# Shaping a nanobody against a Bradyrhizobium DUF2489 protein

The target is a DUF2489 domain-containing protein from Bradyrhizobium. Its site is mostly helical, with small and hydrophobic side chains lying among charged ones.

Target sequence: MSWNQSEVIAARQIIIGTAKGILSGSVSPVEGARAIARSSFKARLEDDPDILPFVGIASETESLPLGRERAHWQAQALADLQGKIDKSQAWALTVASTHCQSLVTRSGCLMRWPDG

Starting nanobody: DVQLVESGGGLVQPGGSLRLSCAASGFTGDIIFMSWFRQAPGKEREFIGAIIGILDYAYYADSEKGRFTISRDNSKNTLYLQMNSLRPEDTAVYYCAADSDGGRSFFTPNFYWGQGTLVTVSS

All structures and binding outcomes here are computed, not measured. Residues are numbered sequentially along each chain, not by an antibody scheme. Each mutant is made from, and compared with, the best design so far, called the parent sequence. Residues belong to the binder unless marked as the target's.

1. What would you expect if Phe33 to Ala and Phe111 to Arg were applied together? Expect far weaker binding. In the parent sequence, Phe33 in CDR1 rests on target Ile14, and Phe111 in CDR3 on target Glu7 and Ala10. The mutant cannot be placed reliably on the target. Losing aromatic packing is a plausible cause, but neither mutation can be singled out.

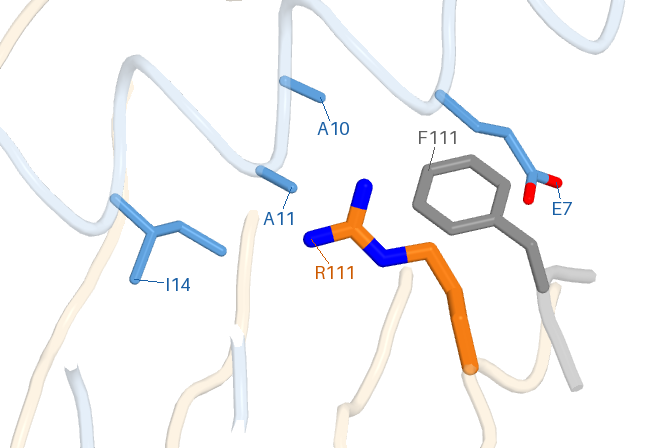
Phe111 to Arg, with the old side chain gray, the new one orange, and target Glu7, Ala10, Ala11 and Ile14 blue. Throughout, dashed lines are the polar contacts of just the one model drawn; the text follows the consensus of the predictions, so the two can differ.

2. Does Tyr59 to Ile weaken or strengthen the association? It is predicted to strengthen it. This CDR2 residue keeps target Gly17 and trades target Gln13 for Ile14 as the binder shifts. A compact aliphatic side chain may suit that hydrophobic patch, although some packing is lost elsewhere. The mutant becomes the parent sequence.

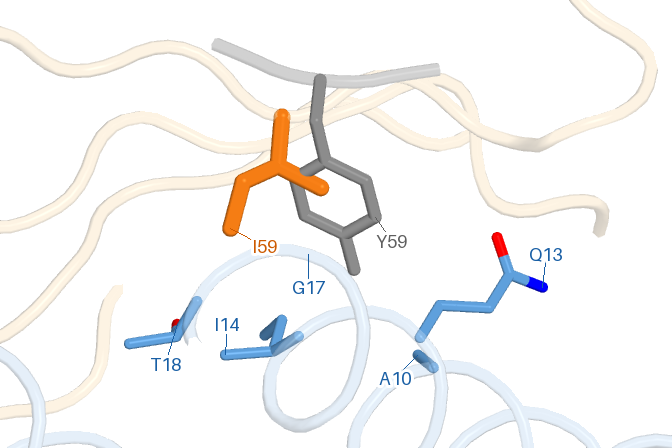
Tyr59 to Ile, beside target Gln13, Ile14 and Gly17.

3. Is the interaction likely to be reinforced by Ile52 to Asn? No, the prediction is that it is undermined. Ile52 in CDR2 lies against target Thr18, whereas Asn only grazes target Ala35. A polar amide is probably a poor substitute for nonpolar packing here. Asp99 also loses a salt bridge to target Arg38. Ile52 stays.

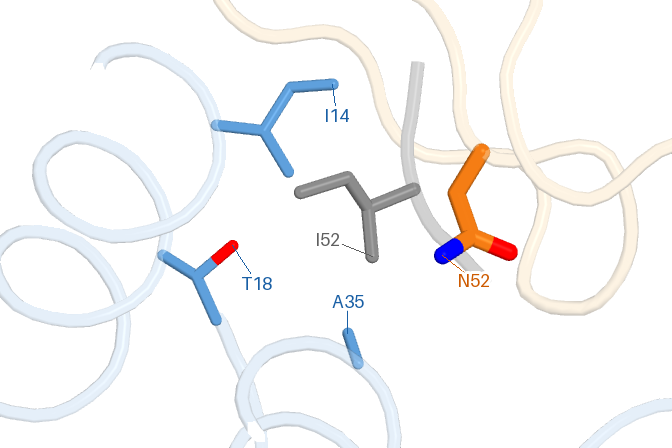
Ile52 to Asn, with target Ile14, Thr18 and Ala35.

4. Does Ile32 to His improve binding, or is it a liability? It greatly improves predicted binding. In CDR1, His retains the packing against target Ala35 and Arg38 and adds a hydrogen bond to target Ser39, which an Ile side chain cannot make. That combination likely explains the gain, perhaps helped by a shift that returns Ile52 to target Ile14. His32 is carried forward.

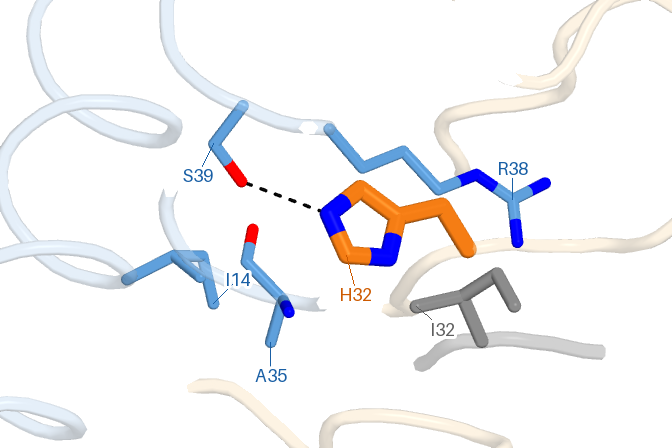
Ile32 to His, near target Ala35, Arg38 and Ser39.

5. Does the Ile59 to Pro mutant show enhanced affinity over the parent sequence? No, computed affinity is sharply diminished. Ile59 now touches target Gln13, Ile14 and Gly17, and Pro gives up Gln13. That seems too little to explain the drop; proline may also disturb the strand, since it restricts the backbone and lacks an amide hydrogen. Ile59 stays.

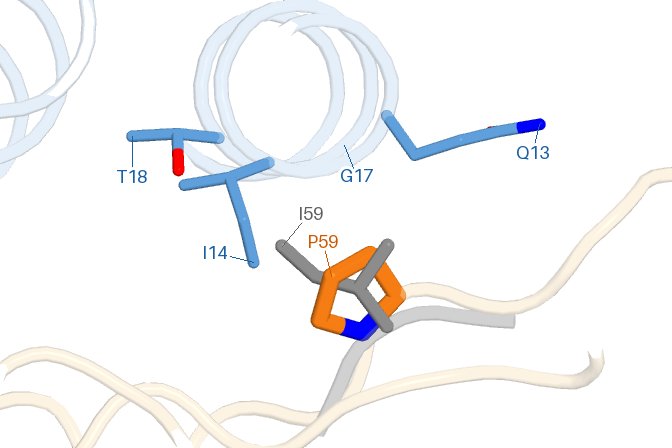
Ile59 to Pro, with target Gln13, Ile14 and Gly17.

6. Is binding enhanced by Asp30 to Ser with His32 to Val? No, modelled binding is diminished. Asp30 in CDR1 only brushes target Arg38, and Ser makes no lasting contact. Val32 keeps target Arg38 but loses target Ala35 and the hydrogen bond to target Ser39. Position 32 is the likelier cause, though the pair cannot establish that. Neither mutation is kept.

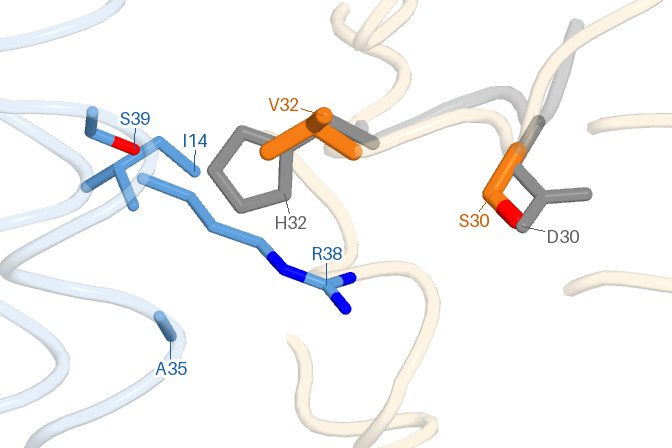
His32 to Val and Asp30 to Ser, with target Ala35, Arg38 and Ser39.

7. What would you expect from Tyr57 to Leu together with Arg104 to Ser? Expect stronger binding. Tyr57 in CDR2 covers target Gly21, Ser26 and Val27, while Leu just skims target Gly17 and Val27. Position 104 in CDR3 has no stable contact before or after. These local contacts do not explain the gain, but elsewhere Asp30 forms a salt bridge with target Arg38, and Leu55 reaches target Thr18. Both mutations enter the parent sequence, their separate contributions unknown.

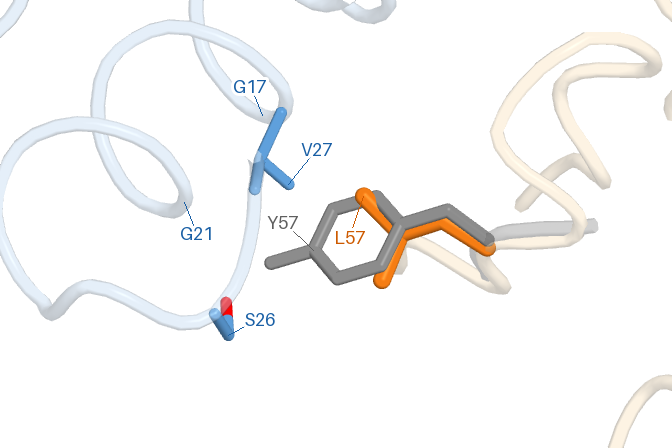
Tyr57 to Leu, among target Gly17, Gly21, Ser26 and Val27.

8. Does Phe111 to Arg alone weaken or strengthen the association? It weakens the predicted association severely. Phe111 lies across target Glu7, Ala10 and Lys42. Arg forms a salt bridge with target Glu7 but brings its positive charge near target Lys42. The binder shifts, and His32 loses its bond to target Ser39. The new ion pair apparently cannot make up for the lost ring, so Phe111 stays.

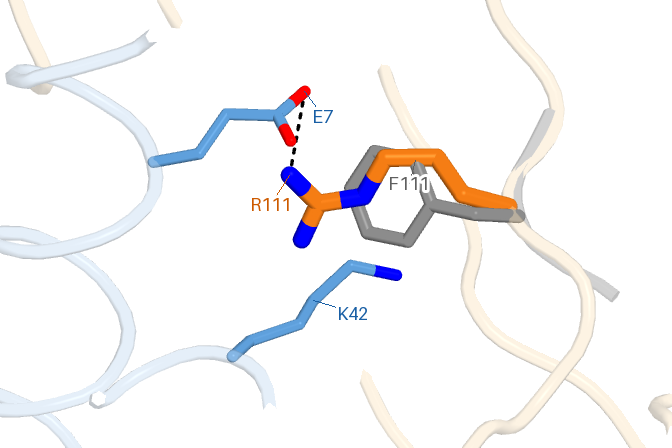
Phe111 to Arg near target Glu7 and Lys42, with the old binder laid onto the new pose.

9. Is the interaction likely to be reinforced by Leu55 to Gln with Leu57 to Gly? No, it is predicted to be badly undermined. Leu55 in CDR2 nestles among target Thr18, Val27, Glu31 and Ala35, of which Gln keeps only a faint touch on Glu31. Gly57 has no persistent contact, and the binder moves. Lost hydrophobic packing and a more flexible backbone could both contribute. The pair is dropped.

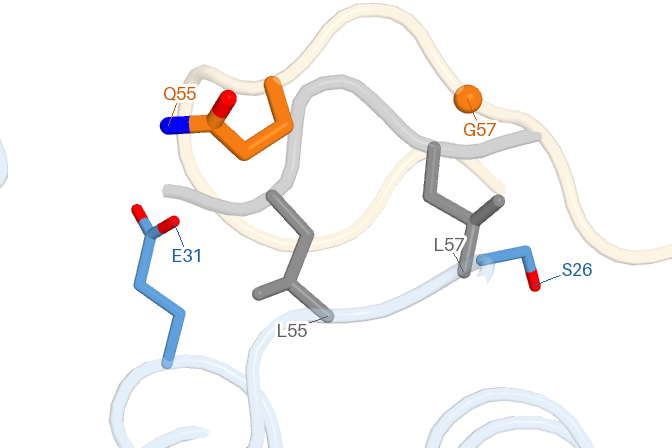
Leu55 to Gln and Leu57 to Gly near target Ser26 and Glu31, with the old binder laid onto the new pose.

10. Does His32 to Glu with Asp99 to Glu improve binding, or is it a liability? It is a large liability for computed binding. In CDR3, Glu99 preserves the packing and salt bridge with target Lys42. Glu32, however, loses target Ala35 and Ser39 and scarcely meets target Arg38, despite their opposite charges. This points to position 32 without isolating it. The parent sequence stands.

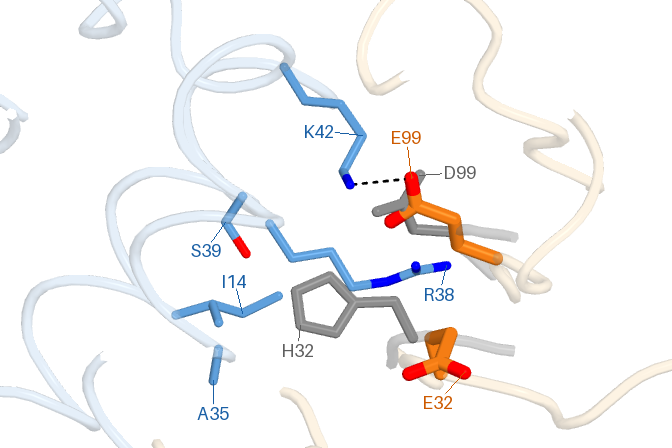
His32 to Glu and Asp99 to Glu, with target Ala35, Arg38, Ser39 and Lys42.

11. Does the mutant with Leu57 to Met and Asp101 to Tyr show enhanced affinity? No, predicted affinity is comparable. Met57 settles on target Val27, which Leu only skims. Tyr101 in CDR3 replaces a salt bridge to target Arg38 with packing, and Asp30 loses its bridge to the same residue. Either these bridges matter little or the new packing offsets them. Neither mutation is kept.

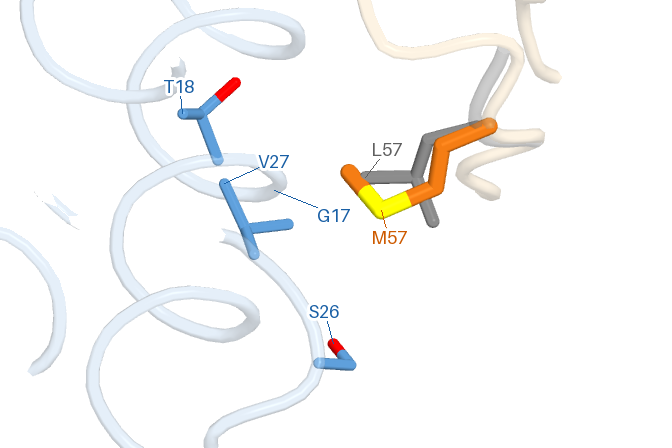
Leu57 to Met, beside target Gly17, Thr18, Ser26 and Val27.

12. Is binding enhanced by Leu55 to Phe? No, modelled binding is greatly diminished. Phe still meets target Val27, Glu31 and Ala35 but loses target Thr18, while His32 parts from target Ala35 and Ser39. The ring is hydrophobic but probably too bulky or rigid to sit as Leu does. Leu55 stays.

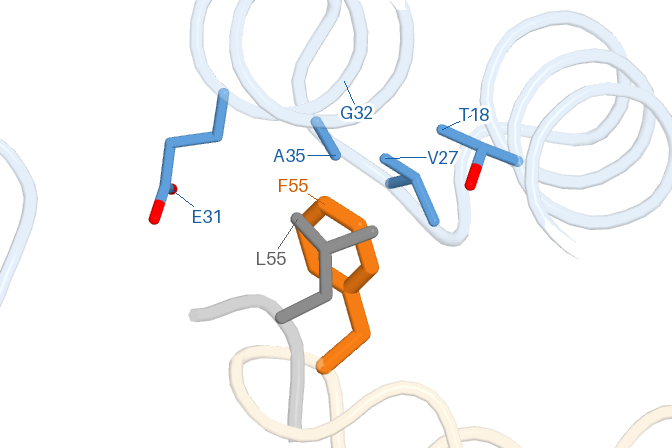
Leu55 to Phe, among target Thr18, Val27, Glu31 and Ala35.

13. What would you expect if His32 to Val and Asn110 to Trp were combined? Expect much weaker binding. Val32 again holds only target Arg38, giving up target Ala35 and Ser39. Position 110 in CDR3 just grazes target Lys42 as either Asn or Trp. The contacts implicate the loss of His, though the bulky Trp may add a cost. Both mutations are discarded.

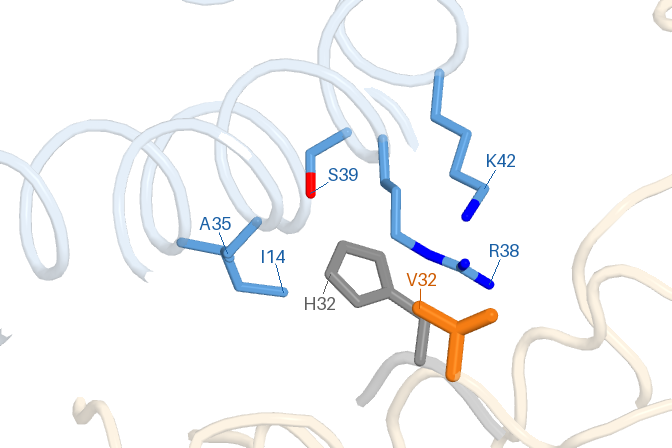
His32 to Val, with target Ala35, Arg38, Ser39 and Lys42.

14. Does Phe111 to Leu weaken or strengthen the association? It is predicted to weaken it greatly. Leu retains target Glu7 but no longer reaches target Ala10 or Lys42, and His32 loses target Ala35 and Ser39. Since Leu and Arg both fare poorly, this position seems to need the breadth of an aromatic ring as well as hydrophobicity. Phe111 stays.

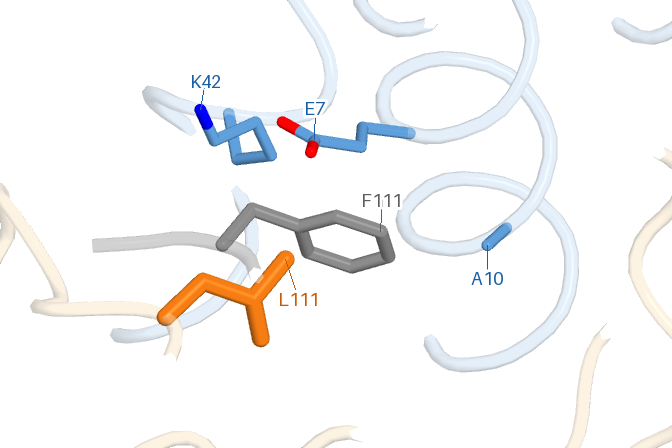
Phe111 to Leu, beside target Glu7, Ala10 and Lys42.

15. Is the interaction likely to be reinforced by Asn110 to Thr? No, the computed interaction is left about as it is. Thr forms a hydrogen bond with target Lys42, which Asn hardly touches. A bond to a flexible lysine may bring little because water can serve as a partner too. Asn110 stays.

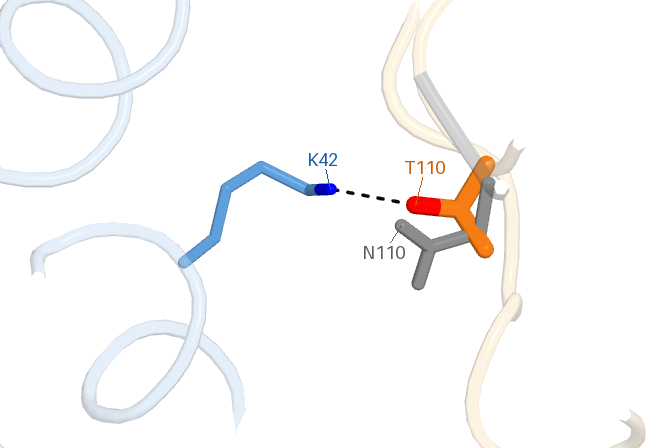
Asn110 to Thr, next to target Lys42.

16. Does His32 to Tyr improve binding, or is it a liability? It is a major liability for predicted binding. Tyr leans on target Arg38 but loses the packing on target Ala35 and the hydrogen bonds to that residue's backbone and to target Ser39. A ring alone appears insufficient; the size of His and the placement of its nitrogens probably matter. His32 stays.

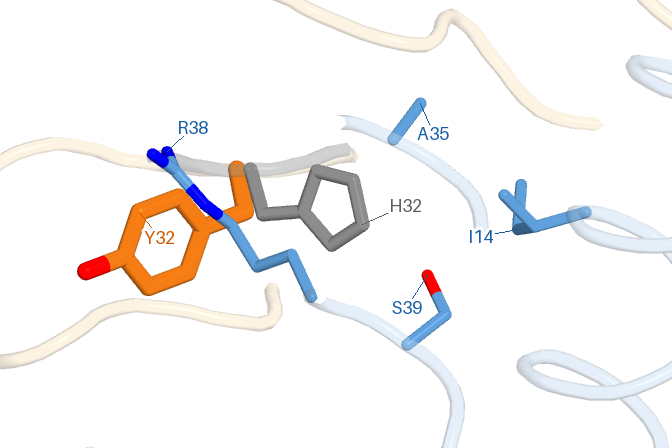
His32 to Tyr, with target Ala35, Arg38 and Ser39.

17. Does the mutant with His32 to Gln and Phe111 to Gln show enhanced affinity? No, modelled affinity is far lower. Gln32 packs against and hydrogen-bonds to target Arg38 but misses target Ala35 and Ser39. Gln111 replaces the ring's packing with glancing contacts on target Trp3, Glu7 and Lys42, and the binder shifts. Either loss could account for the drop, and the parent sequence stands.

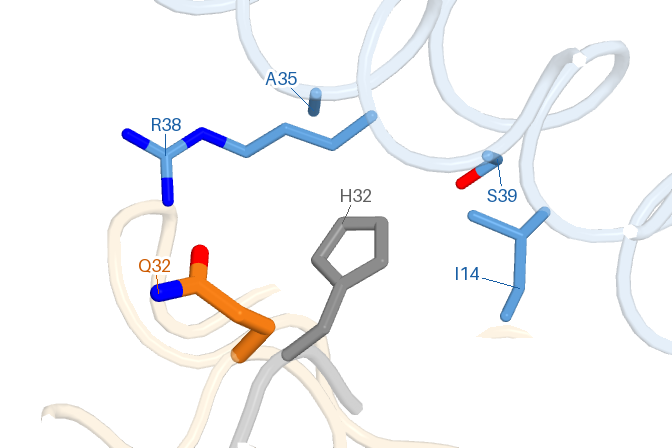
His32 to Gln, near target Ala35, Arg38 and Ser39.

The best design is mutant 7, which carries Ile32 to His, Tyr57 to Leu, Tyr59 to Ile and Arg104 to Ser. Its interface is modelled with confidence, and it is predicted to bind far better than the starting nanobody.

Final sequence: DVQLVESGGGLVQPGGSLRLSCAASGFTGDIHFMSWFRQAPGKEREFIGAIIGILDLAIYADSEKGRFTISRDNSKNTLYLQMNSLRPEDTAVYYCAADSDGGSSFFTPNFYWGQGTLVTVSS

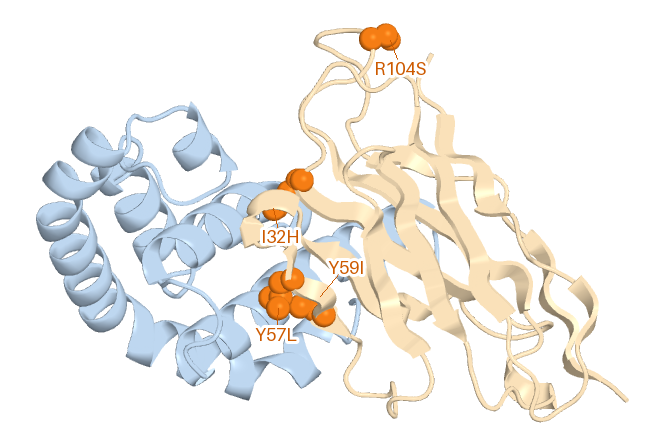
The whole final complex, with the target pale blue, the binder pale orange and the side chains that differ from the start as orange spheres.

Against this target, the predictions favor His at position 32, packing on target Ala35 and Arg38 while hydrogen-bonding to target Ser39, and Phe at 111, spanning target Glu7, Ala10 and Lys42. In CDR2 they favor branched aliphatic side chains: Ile52 and Ile59 against target Ile14, and Leu55 among target Thr18, Val27, Glu31 and Ala35. Phe33 and the framework residues Phe37, Phe47 and Trp113 also pack on the target's first helix, though none is tested alone. Positions 57, 101 and 110 appear to allow some variation.

The predictions disfavor Pro at 59, Asn at 52, a larger ring at 32, an aromatic ring at 55, and Leu or Arg at 111. They also argue against giving up well-fitted packing for a new salt bridge or hydrogen bond.